Designing a nanobody against a nucleoside diphosphate kinase regulator

The target is the nucleoside diphosphate kinase regulator from Pseudomonadaceae.

Target sequence: MRQIAQPIITQTDYQQLDRLLDSLEEFGPAAEALEEELERAKVVPPDEAEGVVTMHSQVHCREEGSGKEYHLRLVYPNEAREEGTVSVLTPVGSALLGQTIGQRVECTAPGGKTLHLSLLELEPTAKAVGY

Starting nanobody, numbered sequentially rather than by an antibody scheme: QVQLVESGGGLVQPRGSLRLSCAASGFTITNASISWYRQAPGKEREMVSTIFLPLDDKNYSDSVKGRFTISRDNAKNTVYLHMNSLKPEDTAVYYCNAVYEDRNPWGQGTQVTVSS

All structures and binding effects here are computed predictions, not experimental measurements.

The first candidate changes the binder from N to Y at position 31, F to E at 52, L to Y at 55 and E to D at 101. On the target, the old residues respectively bond to the backbone of T85 and S87, cover the patch around V92 and P110, lie against Y70 and V92, and touch P77. Does this help or hurt?

Result: Neither, by prediction, so the starting design remains the parent, the best so far. The binder shifts, with Y31 bonding to the backbone of target V92 and T108, and Y55 meeting target Y70, L72 and L115. New contacts may offset lost ones.

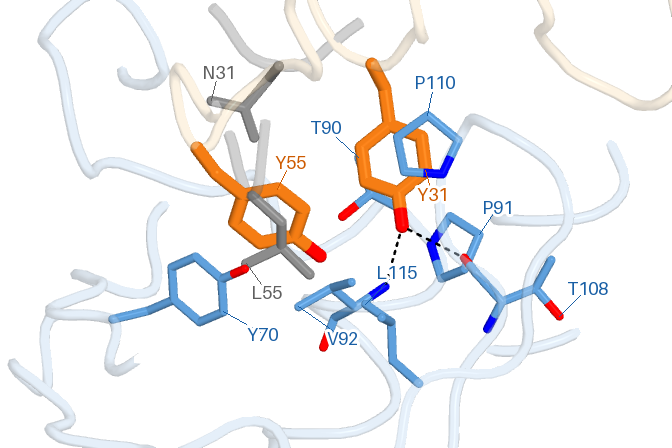
Binder N to Y at 31 and L to Y at 55 near target Y70, V92 and T108, with old side chains gray, new ones orange and target residues blue. In every panel, a dashed line is a polar contact in that particular model; a bond that most other predictions lack is treated as absent in the text.

Binder S33 rests on target P110, while binder D102 hydrogen-bonds to the target backbone at G28, A30 and A31. Do S to L at position 33 and D to N at 102 damage the interface?

Result: Yes, binding likely suffers. No reliable pose emerges. Leucine may crowd the proline, or neutral asparagine may suit the exposed backbone amides at a helix start less well than aspartate.

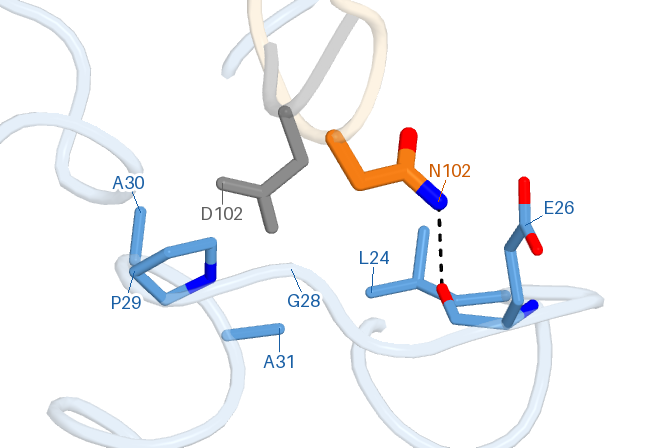
Binder D to N at 102 beside target G28, A30 and A31.

Besides its backbone bonds, binder N31 touches target A80, V86 and T90. What should we expect from N to I at position 31?

Result: It is expected to diminish binding greatly. The binder cannot be placed with confidence, plausibly because isoleucine's side chain cannot make the amide's hydrogen bonds.

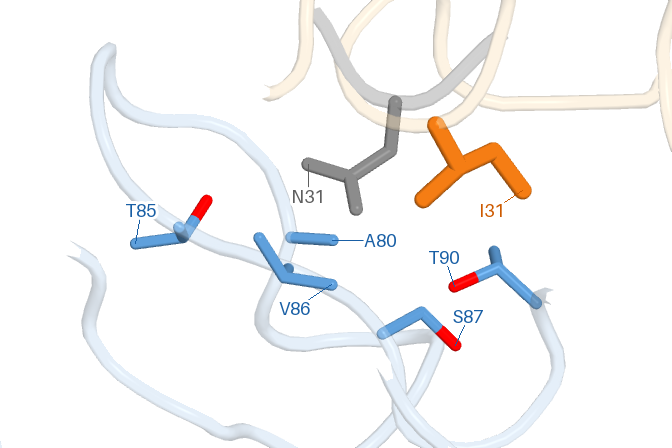
Binder N to I at 31 near target T85, V86 and S87.

Now take T to S at position 30, N to K at 31, L to R at 55 and D to H at 56. The old residues respectively bond to target A80, bond to T85 and S87, contact Y70 and V92, and graze K68. Is this candidate at least as good as the parent?

Result: No, it is predicted to fall far short, with no dependable pose. Long, charged side chains probably fit poorly at positions 31 and 55.

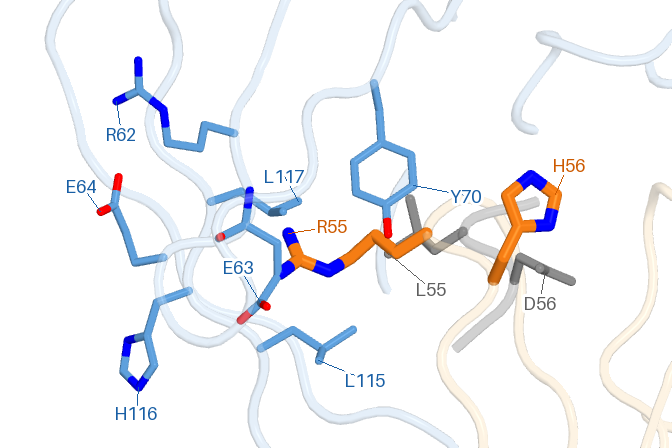
Binder L to R at 55 and D to H at 56, overlaid on the parent's pose near target E63 and Y70.

Binder P54 sits against target L72 and V86. With P to A at position 54, would binding get stronger?

Result: Yes, predicted binding strengthens, and this becomes the parent. Alanine only brushes target L72 and T85, but binder T30 gains a bond to target R81, and binder N31 another to target T85. The smaller, more flexible residue may let the loops settle differently.

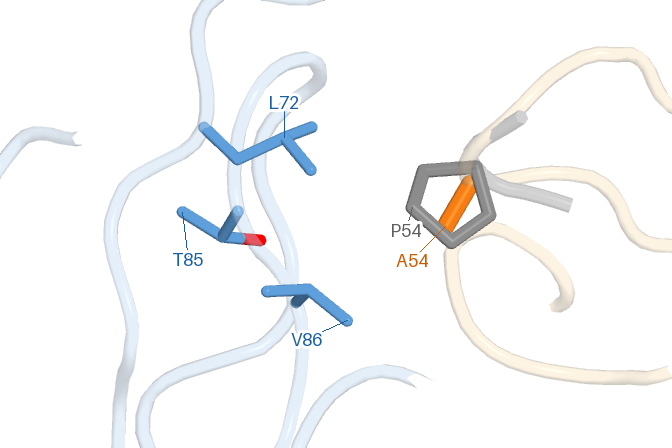
Binder P to A at 54 beside target L72, T85 and V86.

In CDR2, binder N59 leans on target K113. Does N to I at position 59 bring stronger binding?

Result: No, modelled binding weakens sharply, and the pose is uncertain. That modest contact does not explain so large a loss.

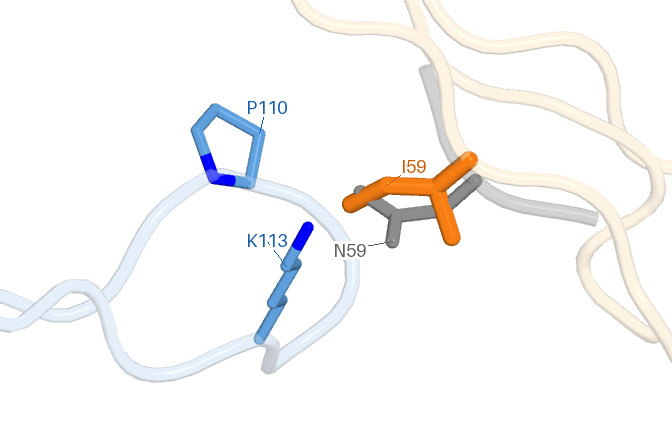
Binder N to I at 59 near target P110 and K113.

Binder T50 skims target P110 and G111, and binder E101 contacts target P77. Do T to V at position 50 and E to V at 101 help or hurt?

Result: They hurt predicted binding, leaving no trustworthy pose. Both remove a polar group, and either could be responsible.

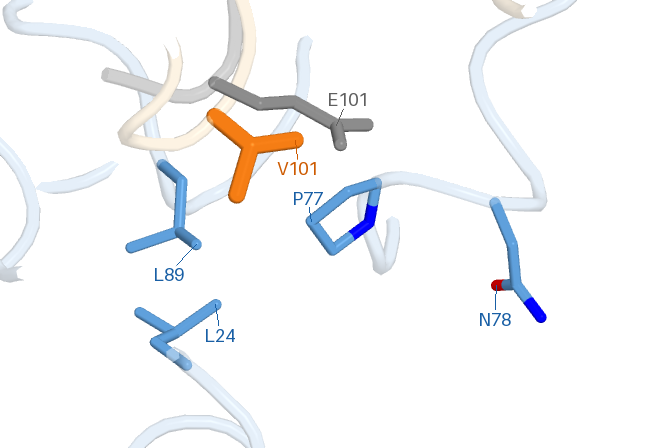
Binder E to V at 101 near target P77 and L89.

Consider T to I at position 30, S to T at 33, F to L at 52 and K to T at 58. Binder T30 bonds to target R81, S33 touches target P110, F52 covers target T90, V92 and P110, and K58 has no lasting partner. Is the interface damaged?

Result: No, binding likely benefits, and all four carry forward. Binder I30 lies along target R81 and E82, T33 keeps the proline contact, and L52 and T58 touch the target only lightly. Binder E101 gains a bond to target S87. Isoleucine may suit the carbon stems of its charged neighbors, though its contribution is not isolated.

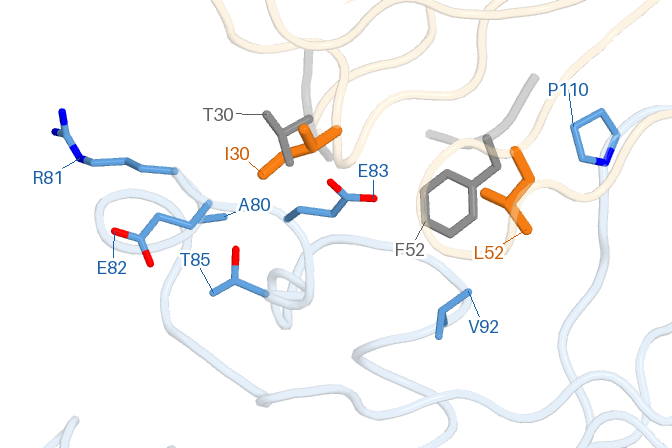
Binder T to I at 30 and F to L at 52 with target R81, E82 and V92.

Binder I30 and T33 hold those contacts, L55 meets target Y70 and V92, and N59 grazes target P110 and G111. What is the expected effect of I to E at position 30, T to I at 33, L to I at 55 and N to R at 59?

Result: Binding is expected to diminish greatly. Without a credible pose, we can only suspect the added charges or the altered shapes at 33 and 55.

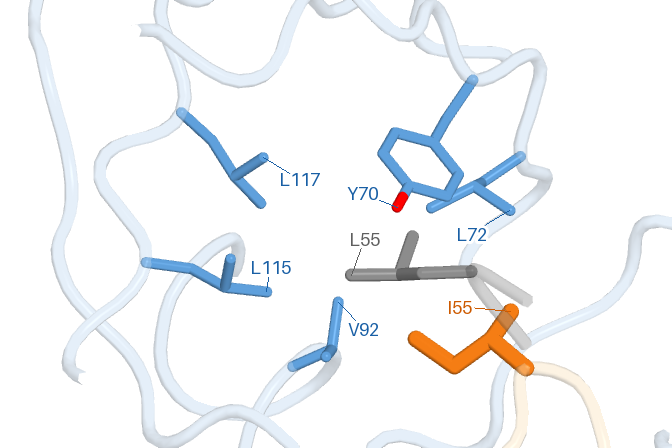
Binder L to I at 55 among target Y70, L72 and V92.

Binder T50 contacts target P110, A54 brushes target Y70, L72 and V86, and D57 forms a salt bridge with target K113. Does a candidate with T to V at position 50, A to P at 54 and D to E at 57 at least match the parent?

Result: Yes, it is predicted to surpass it and becomes the parent. Binder E57 trades the salt bridge for hydrogen bonds to target S66 and Y70, despite the like charge of target E63 nearby. Binder P54 again presses on target L72 and V86, while V50 only skims target P110. Longer reach at 57 and closer packing at 54 may contribute. Since alanine won earlier, proline's value may depend on its neighbors.

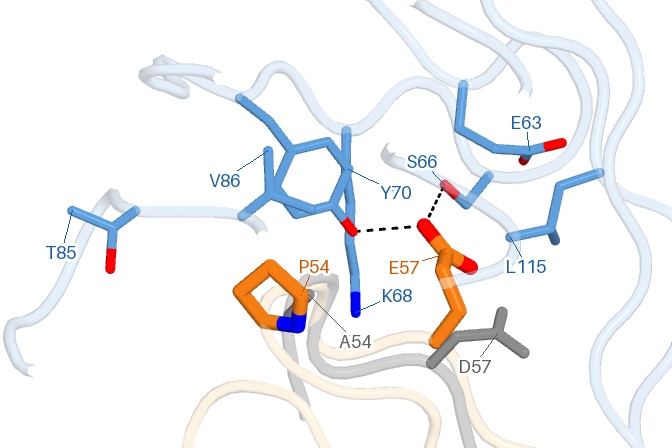
Binder D to E at 57 and A to P at 54 near target E63, S66, Y70 and V86.

Suppose we change N to G at position 31, L to G at 52, L to K at 55 and V to I at 99. Binder N31 bonds to target T85 and S87, both leucines meet the hydrophobic surface around target V92, and V99 touches target P110. Would binding get stronger?

Result: No, it is predicted to weaken severely, with no settled pose. The glycines probably strip away bonds and packing, while lysine brings charge to a nonpolar patch.

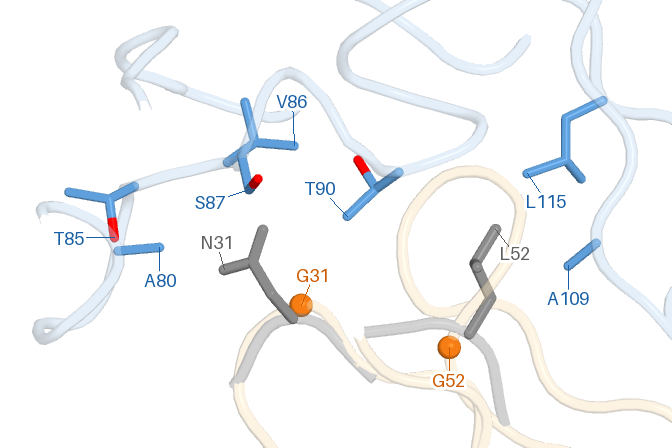
Binder N to G at 31 and L to G at 52, overlaid on the parent's pose near target T85, S87 and L115.

Binder L55 nestles among target Y70, L72 and V92. Does L to A at position 55 alone bring stronger binding?

Result: No, computed binding weakens greatly. Alanine touches target Y70 and makes a backbone bond to it, but reaches neither L72 nor V92. This suggests that hydrophobic bulk matters here.

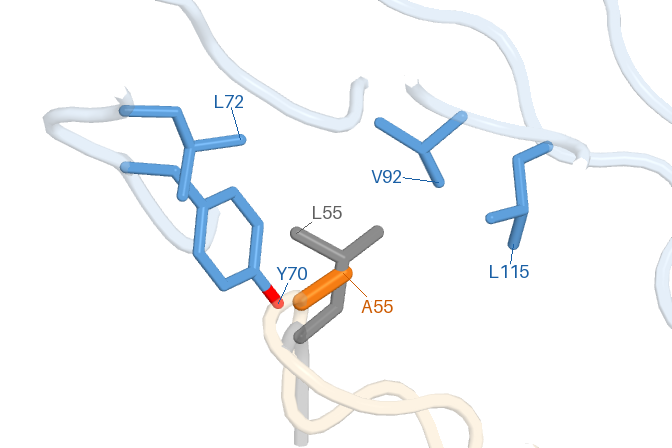
Binder L to A at 55 beside target Y70, L72 and V92.

Binder I30 rests on target R81 and E82, L55 occupies that same patch, and D56 bonds through its backbone to target K68. Do I to M at position 30, L to K at 55 and D to Y at 56 help or hurt?

Result: They hurt badly in the prediction, and placement is unreliable. Charge at 55 is again a suspect, though the other replacements may share the blame.

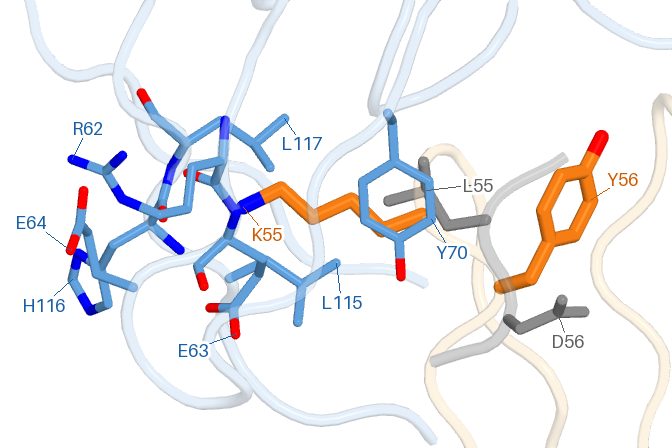
Binder L to K at 55 and D to Y at 56, overlaid on the parent's pose near target Y70 and L117.

Next come T to S at position 28, I to Y at 30, V to A at 99 and D to N at 102. The old residues respectively graze target A80, contact R81 and E82, touch P110, and bond to G28, A30 and A31. Do these replacements damage the interface?

Result: Yes, binding likely suffers greatly. Binder S28 and A99 have no stable contacts, Y30 moves onto target E82 and E83, and binder N74 loses its bond to that E83. Binder N102 bonds to target E26 and G28 but releases A30 and A31, consistent with this helix start preferring a negative charge.

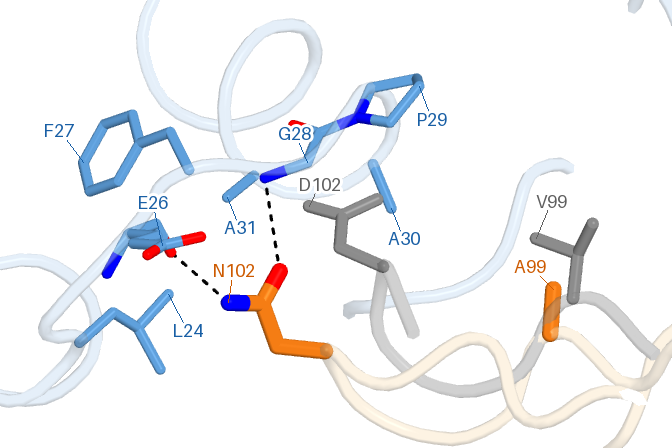
Binder D to N at 102 and V to A at 99, with target E26, G28, A30 and A31.

Binder L52 contacts target V92, A109 and L115, while binder E57 bonds to target S66 and Y70, close to E63. What do you expect from L to F at position 52 and E to Y at 57?

Result: They are expected to enhance binding, and both are kept. Binder F52 adds target P91 and P110 to leucine's contacts, and Y57 lies against target A109, K113 and L115. The rings probably cover this largely nonpolar surface better, and removing glutamate may relieve repulsion.

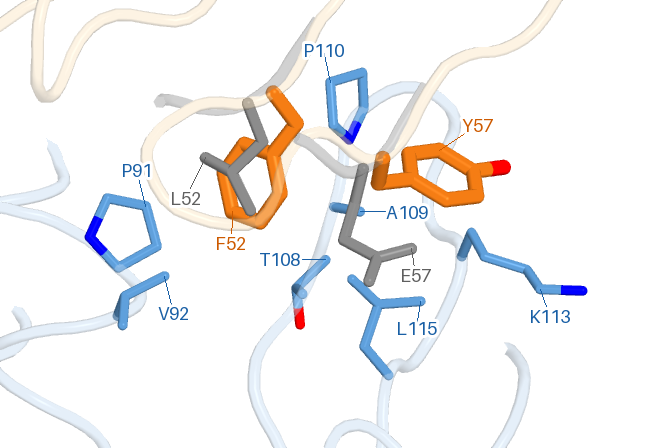
Binder E to Y at 57 and L to F at 52 against target P91, P110, K113 and L115.

Take V to M at position 50, P to V at 54, L to E at 55 and Y to R at 57. The old residues together cover the target from P110 and L115 across to V92, L72 and Y70. Is this candidate at least the parent's equal?

Result: No, predicted binding falls far short. No clear pose is found, perhaps because two charges now face a mostly hydrophobic surface.

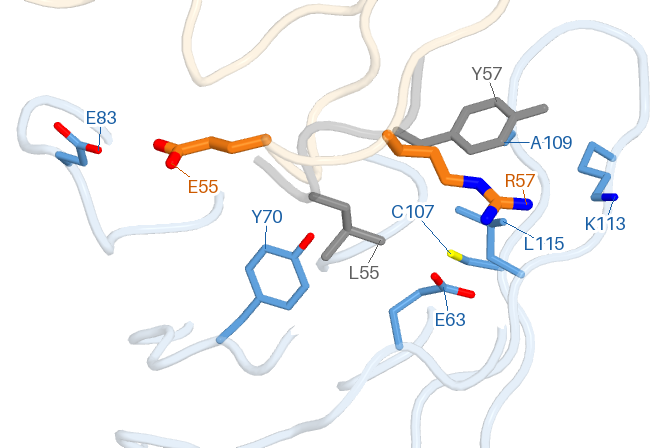
Binder Y to R at 57 and L to E at 55, overlaid on the parent's pose near target Y70, K113 and L115.

Binder P54 and L55 both adjoin target V92, while binder E101 touches target P77 and L89 and bonds to S87. With P to R at position 54, L to Q at 55 and E to I at 101, would binding get stronger?

Result: No, it is predicted to weaken greatly, and the pose is unresolved. Polar side chains may disrupt the CDR2 packing, and isoleucine cannot supply glutamate's hydrogen bond.

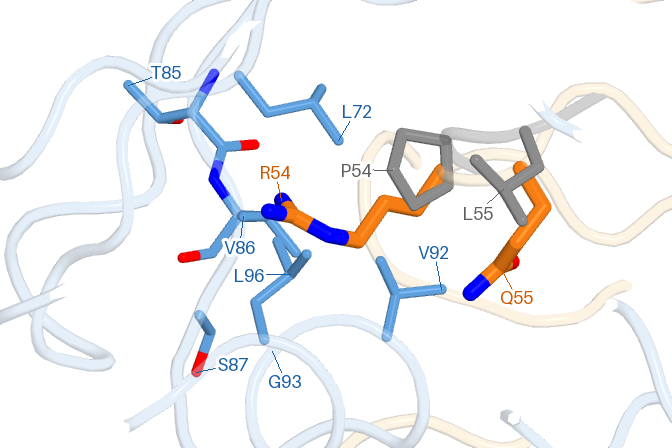
Binder L to Q at 55 and P to R at 54, overlaid on the parent's pose near target L72, V86 and V92.

The best design overall is therefore the candidate that paired F52 with Y57, predicted to bind far better than the start. It differs from the starting binder in carrying I30, T33, V50, Y57 and T58.

Final sequence: QVQLVESGGGLVQPRGSLRLSCAASGFTIINATISWYRQAPGKEREMVSVIFLPLDYTNYSDSVKGRFTISRDNAKNTVYLHMNSLKPEDTAVYYCNAVYEDRNPWGQGTQVTVSS

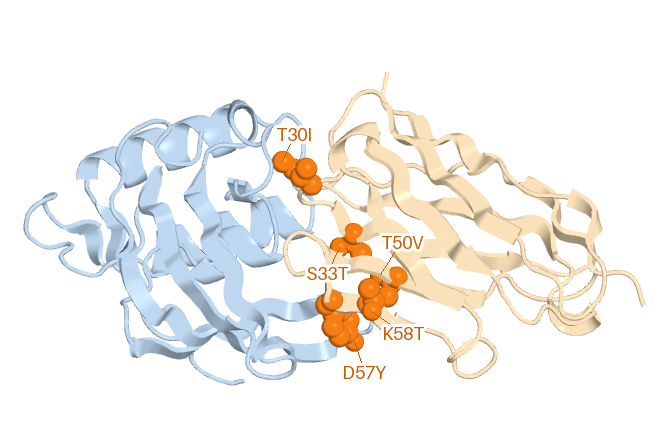
The whole final complex, with the target pale blue, the binder pale orange and side chains that differ from the start as orange spheres.

What, then, does this target want? The predictions favor a hydrophobic CDR2, with a substantial nonpolar side chain at 55 against target Y70, V92 and L117, aromatic rings at 52 and 57 around target A109 and L115, and a compact proline or alanine at 54. Binder I30 along target R81 and E82, and binder T33 and V50 on target P110, also fit, though none was tested alone.

Around that core, the predictions favor polar anchors: asparagine at 31 for the backbone of target T85 and S87, aspartate at 102 for the helix start at target A30 and A31, and probably glutamate at 101 for target S87. They argue against isoleucine at 31 or 59 and alanine at 55 and, with less certainty because other replacements came along, against adding charge at 55 or removing it at 102.